# Editing a minibinder against a bacterial amidohydrolase

The surface this binder covers is mostly helical, with some loops and a little strand, and it mixes charged, polar and hydrophobic side chains. It belongs to a bacterial N-carbamoyl-L-amino acid amidohydrolase, and the binder is an 80-residue helical miniprotein.

Target sequence: MSKNQKNPYTENDNRLADVIAAIQVMGTYKFYKLDFSGWADRIEGKEDLGNYWKAIFEQHPEFFRLDSKQERASLVWRRNYQKLYDVDEETKISREAYKGLTDDQKKRISRTPLTNSDISTLINTAINLHGGELDHKKDSRWWISGAIGLAGVILGAAIKAYAA

Starting binder sequence: DDEDELFEDFLDFLLDALEEQMPFYIEEFEQSKSPDAFRMIEFFSSLSEMIQEMLEKNGSDGSFEEFFEKLGDLFKEYFQ

The predicted pose of the binder on its target:
Amino acid sequence: MSKNQKNPYTENDNRLADVIAAIQVMGTYKFYKLDFSGWADRIEGKEDLGNYWKAIFEQHPEFFRLDSKQERASLVWRRNYQKLYDVDEETKISREAYKGLTDDQKKRISRTPLTNSDISTLINTAINLHGGELDHKKDSRWWISGAIGLAGVILGAAIKAYAA
Amino acid sequence: DDEDELFEDFLDFLLDALEEQMPFYIEEFEQSKSPDAFRMIEFFSSLSEMIQEMLEKNGSDGSFEEFFEKLGDLFKEYFQ
């Protein structure tokens, strides 16, 4: 029985290079989320390739996520940082300061750029996926530890909110 | 008065807790190269975005019921 396996990295000659380029640009650009033409422009200077990059983001959900309206994309790992990075001052602001901003001012608040270590980790992950070393196999019960940790974080936040 | 403030405080504290914990999950992934650890990082990252969107879109109108419904949907997406 022949193996029927679809791997975007091997079905597209330049796919690994494209993913690596997107990781670097989307991880370090001052804005963490842009529409597809915006990313096409930032990554390779070709605004008209929005549909090309949209397809890449959709095919690689391990790195990229579209927003709820399916209009913009971001690097998933960059969402780890709160939206408190002032792109003009290049520094974080407090949550209190953020809440006092107007809607126009909030458009200039982003998420902190990824570190060089974060970028290296993501690139190595992409290279390993291309080589098949991280081929996903369904492991039973792996999510239980994560669920316990999440429950603890939620409970702690609820207690802090209630006591405040 | 207190219910809206309670929910916003809950979301704020949860965002802080997620950001504080993430370096530990990233270090675990770097040591183990486990696909499960990578998937967990992706889940928490997506949860952080969901919470931020709720804070911006609803202001004080959101509810614990809506949060847990969306959390359940997100959890199914990552751990089905």
């Amino acid at each position: 029985m022949s193996k029927n396996q679809k791997n975007p990295y091997t079905e597209n000659d330049n796919r690994l290079a494209d993913v690596i380029a997107a990781i670097q640009v989307m991880g370090t650009y001052k804005f963490y989320k842009l529409d597809f033409s915006g990313w096409a422009d930032r990554i390779e200077g070709k605004e008209d390739l929005g549909n090309y990059w949209k397809a890449i983001f959709e095919q690689h959900p391990e790195f990229f996520r579209l927003d709820s309206k399916q209009e913009r994309a971001s690097l998933v790992w960059r969402r780890n940082y709160q939206k408190l990075y002032d792109v003009d001052e290049e520094t974080k602001i407090s949550r209190e300061a953020y809440k006092g901003l107007t809607d126009d001012q909030k458009k200039r608040i982003s998420r902190t750029p990824l570190t060089n270590s974060d970028i290296s980790t993501l690139i190595n992950t992409a290279i390993n996926l291309h080589g098949g070393e991280l081929d996903h196999k369904k492991d039973s019960r792996w999510w239980i530890s994560g669920a316990i940790g999440l429950a603890g974080v939620i409970l702690g936040a609820a207690i802090k909110a209630y006591a405040a | 008065d207190d219910e809206d403030e309670l929910f916003e405080d809950f979301l704020d504290f949860l965002l802080d807790a997620l950001e504080e914990q993430m370096p530990f999950y990233i270090e675990e992934f770097e040591q183990s190269k486990s696909p499960d650890a990578f998937r967990m990082i992706e889940f928490f990252s997506s949860l952080s975005e969901m919470i931020q969107e709720m804070l911006e879109k609803n202001g004080s109108d959101g509810s614990f019921e809506e949060f847990f419904e969306k959390l359940g949907d997100l959890f199914k997406e990552y751990f089905q």

Nothing here is measured: the structures are predictions, and every effect on binding is judged from the modelled interface. Each variant is built on, and compared with, the best design so far, called the template. Edits always refer to the binder.

## 1. I26K

What happens when Ile26, in the binder's first helix, becomes lysine?

Result: Predicted affinity is far higher, and this variant becomes the template. The starting design has no reliably modelled position on the target. Lys26 now lies against the target's Trp77 and forms a salt bridge with its Asp118. A long carbon chain with a charged tip plausibly suits this pairing of ring and acid.

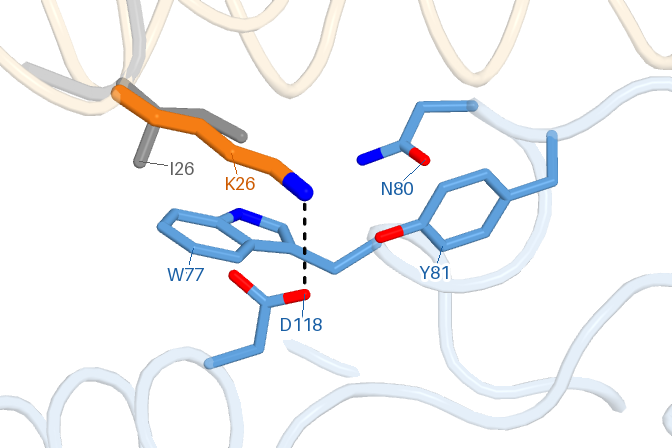
I26K beside target Trp77, Asn80, Tyr81 and Asp118, with the old side chain gray, the new one orange and target residues blue. Throughout, dashed lines are the polar contacts of just the one model drawn; the description keeps to bonds found in a majority of the models.

## 2. K26R

How does arginine compare at the same position?

Result: The variant is predicted to bind more weakly, so lysine stays. Arg26 keeps the Trp77 contact and the Asp118 salt bridge, and adds hydrogen bonds to the target's Asn80, Tyr81 and Trp77 backbone. These contacts do not explain the decline, and they show that extra bonds need not improve a prediction.

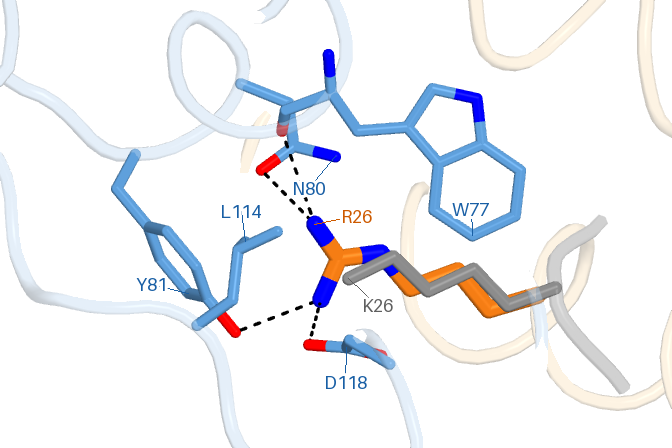
K26R with target Trp77, Asn80, Tyr81 and Asp118.

## 3. E42M and S46D

What do methionine at 42 and aspartate at 46 do in the second helix?

Result: Computed binding goes up sharply, and both edits are carried forward. Glu42 touches the target's Val76 and hydrogen-bonds to Trp77, whereas Met42 rests against Val76 and Glu62. Ser46 only grazes the target, but Asp46 forms salt bridges with its Arg65 and Arg79. Removing an acid near Glu62 and placing one between arginines could both help, though neither is tested alone.

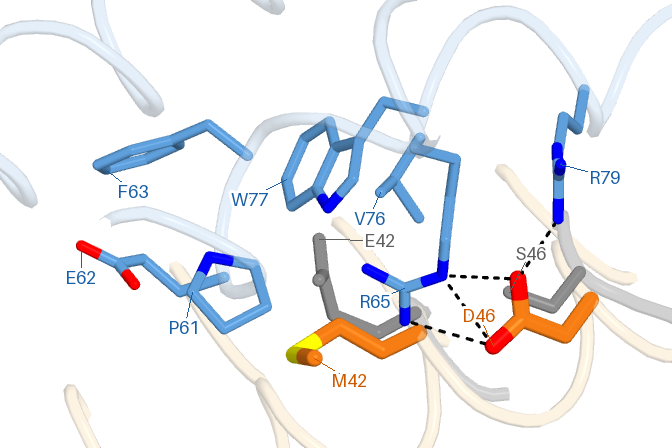
E42M and S46D with target Glu62, Arg65, Val76, Trp77 and Arg79.

## 4. Q21E and D36H

What follows from glutamate at 21 in the first helix and histidine at 36 in the second?

Result: Predicted affinity is lower, and the template stands. Glu21 sits closer to the target's Val153 than glutamine does, while His36 keeps aspartate's contact with Trp142 and adds a hydrogen bond to Ser145. A charge against valine may be costly, but the edits cannot be separated.

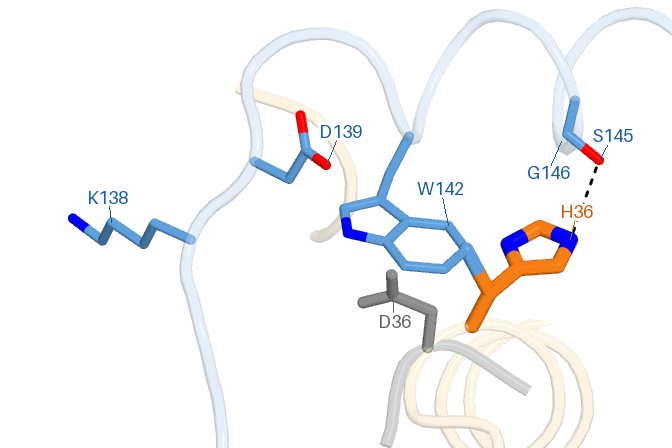
D36H with target Trp142 and Ser145.

## 5. E19D, K33R and F38M

How does the binder fare with a shorter acid in the first helix, arginine in the following loop and methionine in the second helix?

Result: It is predicted to bind more weakly, and the edits are dropped. Asp19 still touches the target's Gln82 but loses glutamate's hydrogen bond there, its Tyr81 contact and its salt bridge with Lys92. Arg33, like lysine, hardly reaches the target. Phe38 nestles among the target's Phe63, Trp77, Leu122 and Thr125, while Met38 meets only Glu62. The losses at either 19 or 38 could be responsible.

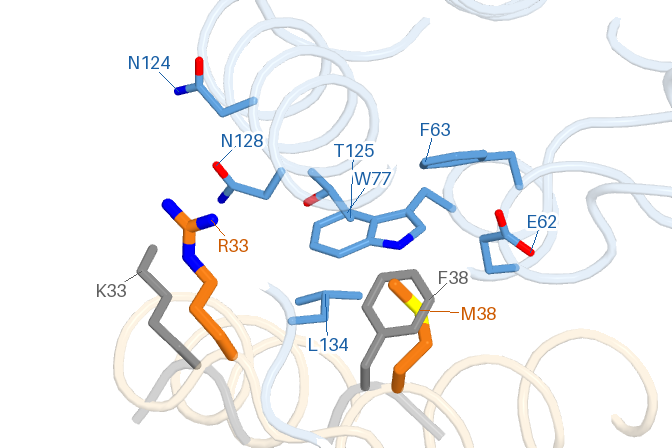
F38M and K33R with target Glu62, Phe63, Trp77, Thr125 and Leu134.

## 6. F38L

What does leucine at 38 do on its own?

Result: Computed binding falls steeply, so Phe38 is retained. Like methionine, leucine gives up the target's Phe63, Trp77, Leu122 and Thr125 and contacts only Glu62. Hydrophobic character alone seems insufficient here, and the site probably needs a broad aromatic ring.

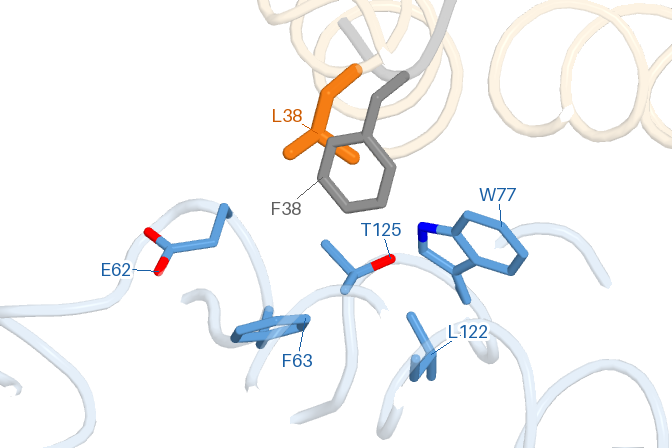
F38L with target Glu62, Phe63, Trp77, Leu122 and Thr125.

## 7. D36E

Does the length of the acid at 36 matter?

Result: Predicted affinity is about the same, and Asp36 stays. Glutamate keeps the contact with the target's Trp142 and also reaches Lys138, without forming a salt bridge. Either acid appears acceptable.

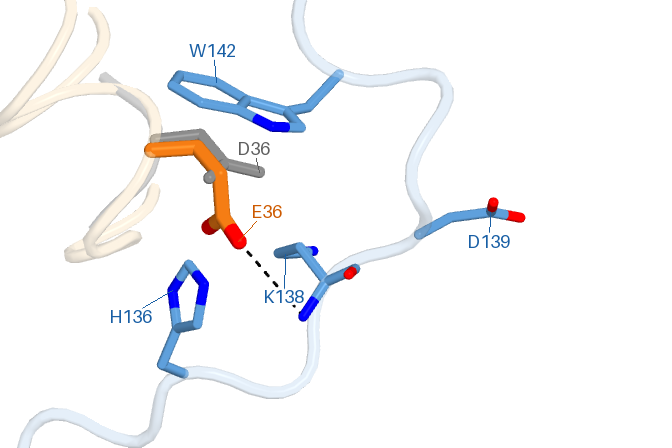
D36E with target Lys138 and Trp142.

## 8. E19Q and F29I

What comes of glutamine at 19 and isoleucine at 29, both in the first helix?

Result: The pair is predicted to diminish binding greatly and is discarded. Gln19 bonds to the backbone of the target's Gln82 but loses Tyr81 and, being neutral, the Lys92 salt bridge. Ile29 touches Trp77, whereas Phe29 touches Thr121. Both variants that break the Lys92 bridge fare worse, which hints at its value, but both carry other edits.

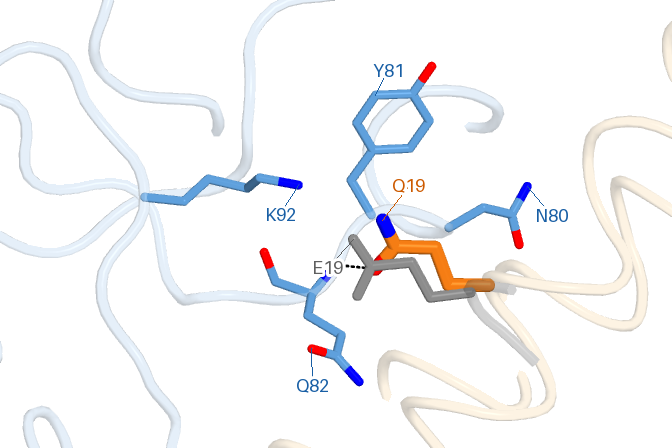
E19Q with target Tyr81, Gln82 and Lys92.

## 9. F10L

What if Phe10, early in the first helix, becomes leucine?

Result: Computed binding hardly moves, and the template is unchanged. Phe10 covers the target's Ile154, Ala157 and Ala158, while leucine merely brushes Ala157. New contacts elsewhere, such as binder Ala17 and Gln21 with target Val153, may compensate.

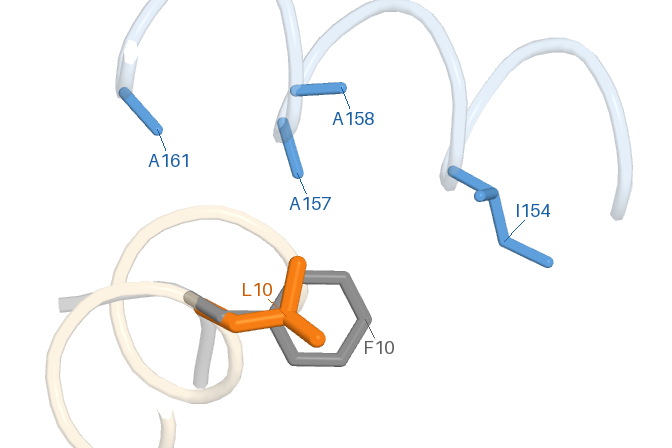
F10L with target Ile154, Ala157 and Ala158.

## 10. I41L and F79W

What is the effect of leucine at 41 in the second helix and tryptophan at 79 in the third?

Result: The variant is predicted to bind far more weakly and is set aside. Leu41 touches the target's Trp77 just as isoleucine does. Phe79 meets both Trp142 and Trp143 of the target, but Trp79 keeps only Trp143. Binder Phe38 also loses target Leu122. The changed shapes may shift the fit, though neither edit can be singled out.

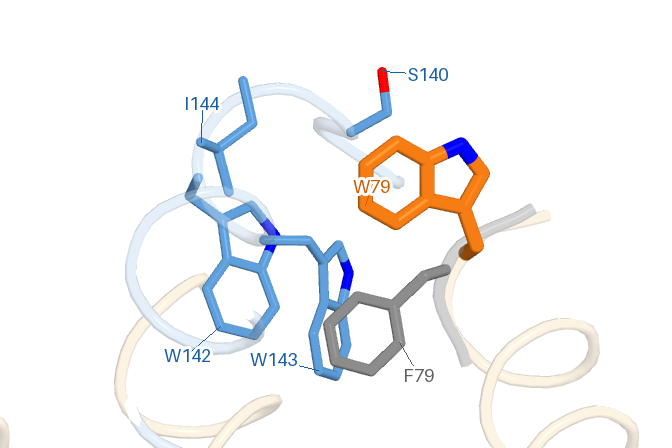
F79W with target Trp142 and Trp143.

## 11. E30N

How does asparagine compare with Glu30, late in the first helix?

Result: Predicted affinity is essentially level, and the edit is not kept. Both side chains hydrogen-bond to the target's Thr121, so the negative charge seems dispensable.

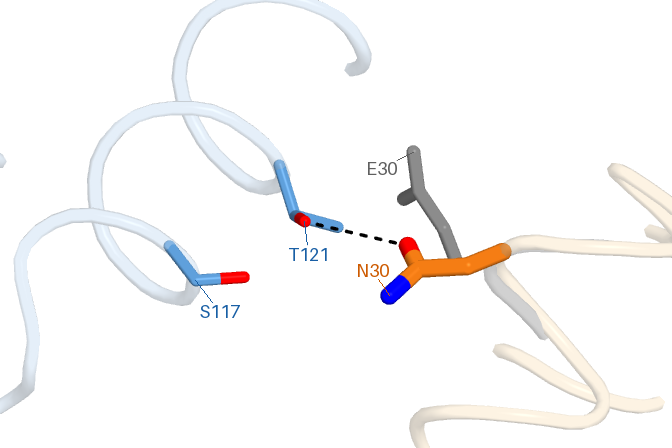
E30N with target Ser117 and Thr121.

## 12. M22S, P23E and E30K

What happens with serine, glutamate and lysine at these first-helix positions?

Result: Together they are predicted to boost binding, giving a new template. Ser22 adds a hydrogen bond to the target's Asn80, which methionine only touches. Glu23 bonds to Tyr81, where proline has no lasting contact, and may also steady the helix. Lys30 trades the Thr121 hydrogen bond for one to Ser117 and takes over the Asp118 salt bridge from binder Lys26, which now bonds to the Trp77 backbone. The gain belongs to the set.

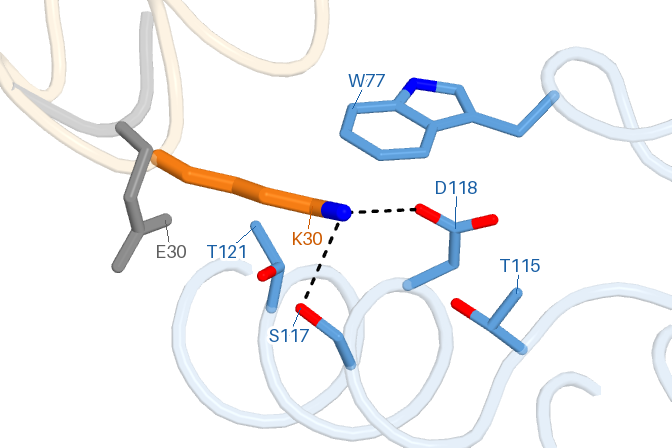
E30K with target Ser117, Asp118 and Thr121.

## 13. D16K, L18I and F29H

How does the first helix respond to lysine at 16, isoleucine at 18 and histidine at 29?

Result: Computed binding goes down, and none is adopted. Lys16 loses aspartate's hydrogen bond to the target's Gln82 and its salt bridge with Arg95. Ile18 loses a faint contact with Val153. His29 stays on Trp77 but swaps Thr121 for a hydrogen bond to Thr125. Reversing the charge near Arg95 is a plausible cause, though it is not isolated.

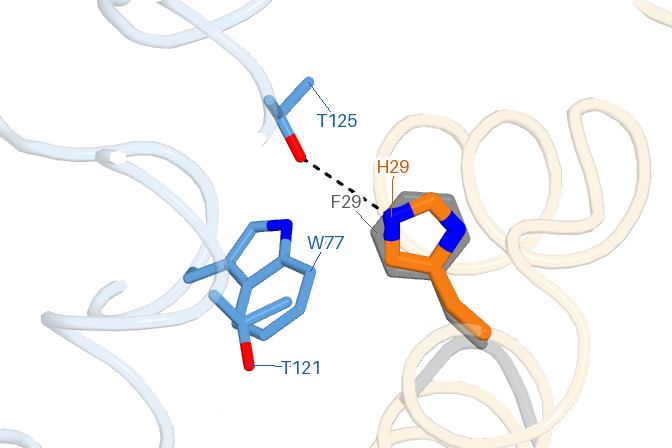
F29H with target Trp77, Thr121 and Thr125.

## 14. K26F and I41G

What do phenylalanine at 26 and glycine at 41 do, one in each of the first two helices?

Result: Predicted affinity is much lower, so the template holds. Phe26 still touches the target's Trp77 and Asn80 but cannot make lysine's hydrogen bond to the Trp77 backbone. Gly41 loses isoleucine's contacts with Trp77 and Asn80, and glycine tends to loosen helices. Either edit may weaken the hold around Trp77.

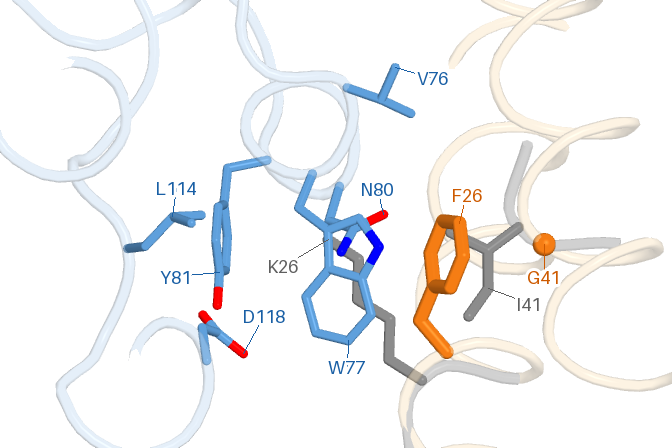
K26F and I41G with target Trp77, Asn80 and Asp118.

## 15. E23D

What changes when the acid at 23 is shortened?

Result: Computed binding is about even, and Glu23 remains. Aspartate loses the hydrogen bond to the target's Tyr81 and scarcely reaches it. That bond is therefore unlikely to account for the gain in variant 12.

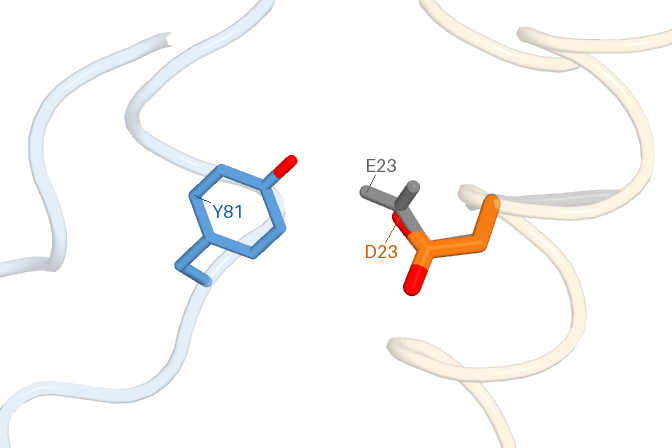
E23D with target Tyr81.

## 16. S48N

What does asparagine do in place of Ser48, in the second helix?

Result: The variant is predicted to bind about as tightly and is not carried forward. Serine skims the target's Arg79, while asparagine hydrogen-bonds to the backbone of Arg79 and Tyr81. Binder Met42 loses target Val76, which may offset these bonds.

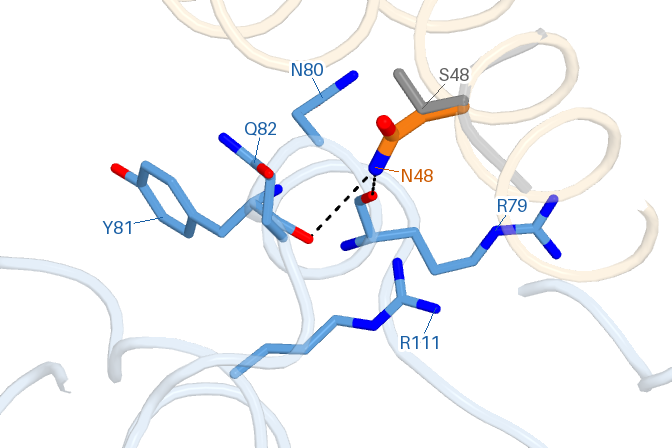
S48N with target Arg79 and Tyr81.

## 17. K30P

How does proline compare with Lys30?

Result: This edit is predicted to diminish binding, so lysine stays. Proline loses the hydrogen bond to the target's Ser117 and the salt bridge with Asp118, leaving a faint touch on Thr121. Glutamate, asparagine and lysine all make a hydrogen bond from here, so its loss may matter, as may proline's strain on the helix.

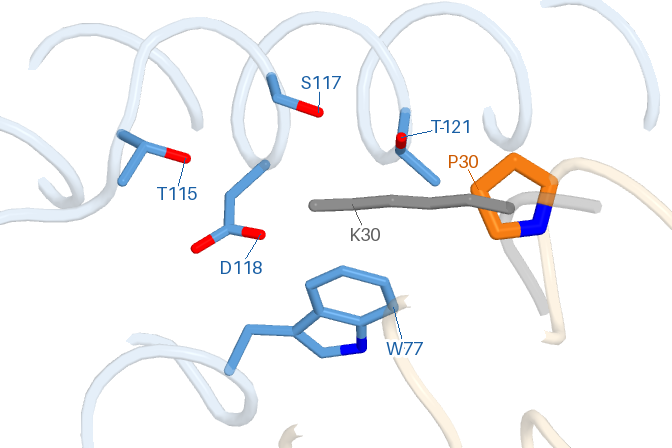
K30P with target Ser117, Asp118 and Thr121.

## 18. M40I and Y78E

What follows from isoleucine at 40 in the second helix and glutamate at 78 in the third?

Result: Predicted affinity shows no real change, and the template is kept. Ile40 holds on to the target's Trp142 but loses Gly146. Glu78 gives up tyrosine's hydrogen bond to Arg65 and only grazes Lys138 and Trp142. The lost contacts appear expendable, at least in this combination.

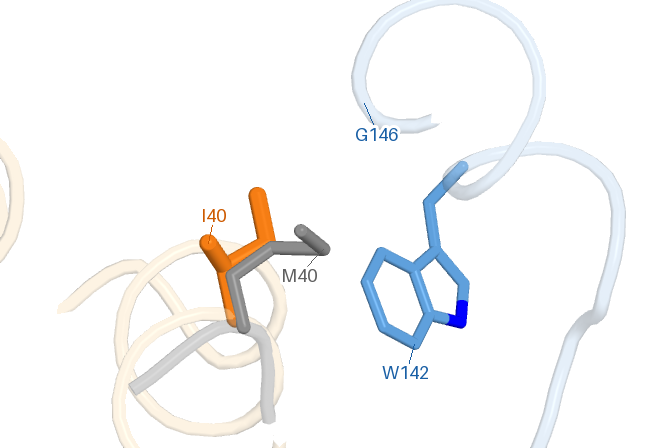
M40I with target Trp142 and Gly146.

## The best design overall

Variant 12 is the best, carrying M22S, P23E, I26K, E30K, E42M and S46D. Its interface is confidently modelled, and it is predicted to bind far more tightly than the starting design.

Final binder sequence: DDEDELFEDFLDFLLDALEEQSEFYKEEFKQSKSPDAFRMIMFFSDLSEMIQEMLEKNGSDGSFEEFFEKLGDLFKEYFQ

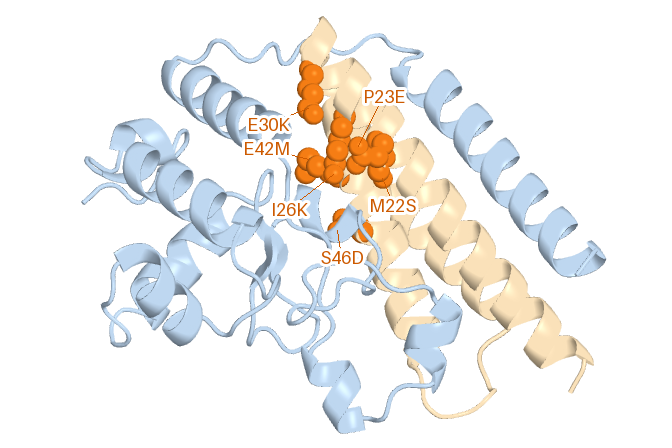
The final complex, with the target pale blue, the binder pale orange and side chains that differ from the start as orange spheres.

## What does this target want from a binder?

The predictions favor a binder that surrounds the target's Trp77, using Lys26, Phe29, Phe38 and Ile41. Single edits give the clearest evidence: lysine is preferred to isoleucine or arginine at 26, phenylalanine to leucine at 38, and lysine to proline at 30, opposite target Ser117 and Asp118.

They also favor acids facing the target's basic residues: Asp46 at Arg65 and Arg79, Glu19 at Lys92, and Asp16 at Arg95. This evidence comes from combined edits, as does the support for Met42 beside target Val76, Ser22 at Asn80, and Phe79 against Trp142 and Trp143. Binder Phe10, Phe13 and Leu14 cover the target helix from Val153 to Ala161, although leucine is tolerated at 10. Positions 23 and 48 also have some freedom, and 36 accepts either acid.

The predictions argue against replacing the ring at 38 with an aliphatic chain or putting proline at 30 and, less certainly, against glycine at 41 or breaking the salt bridges at 16 and 19. Added hydrogen bonds alone are no assurance of higher predicted affinity.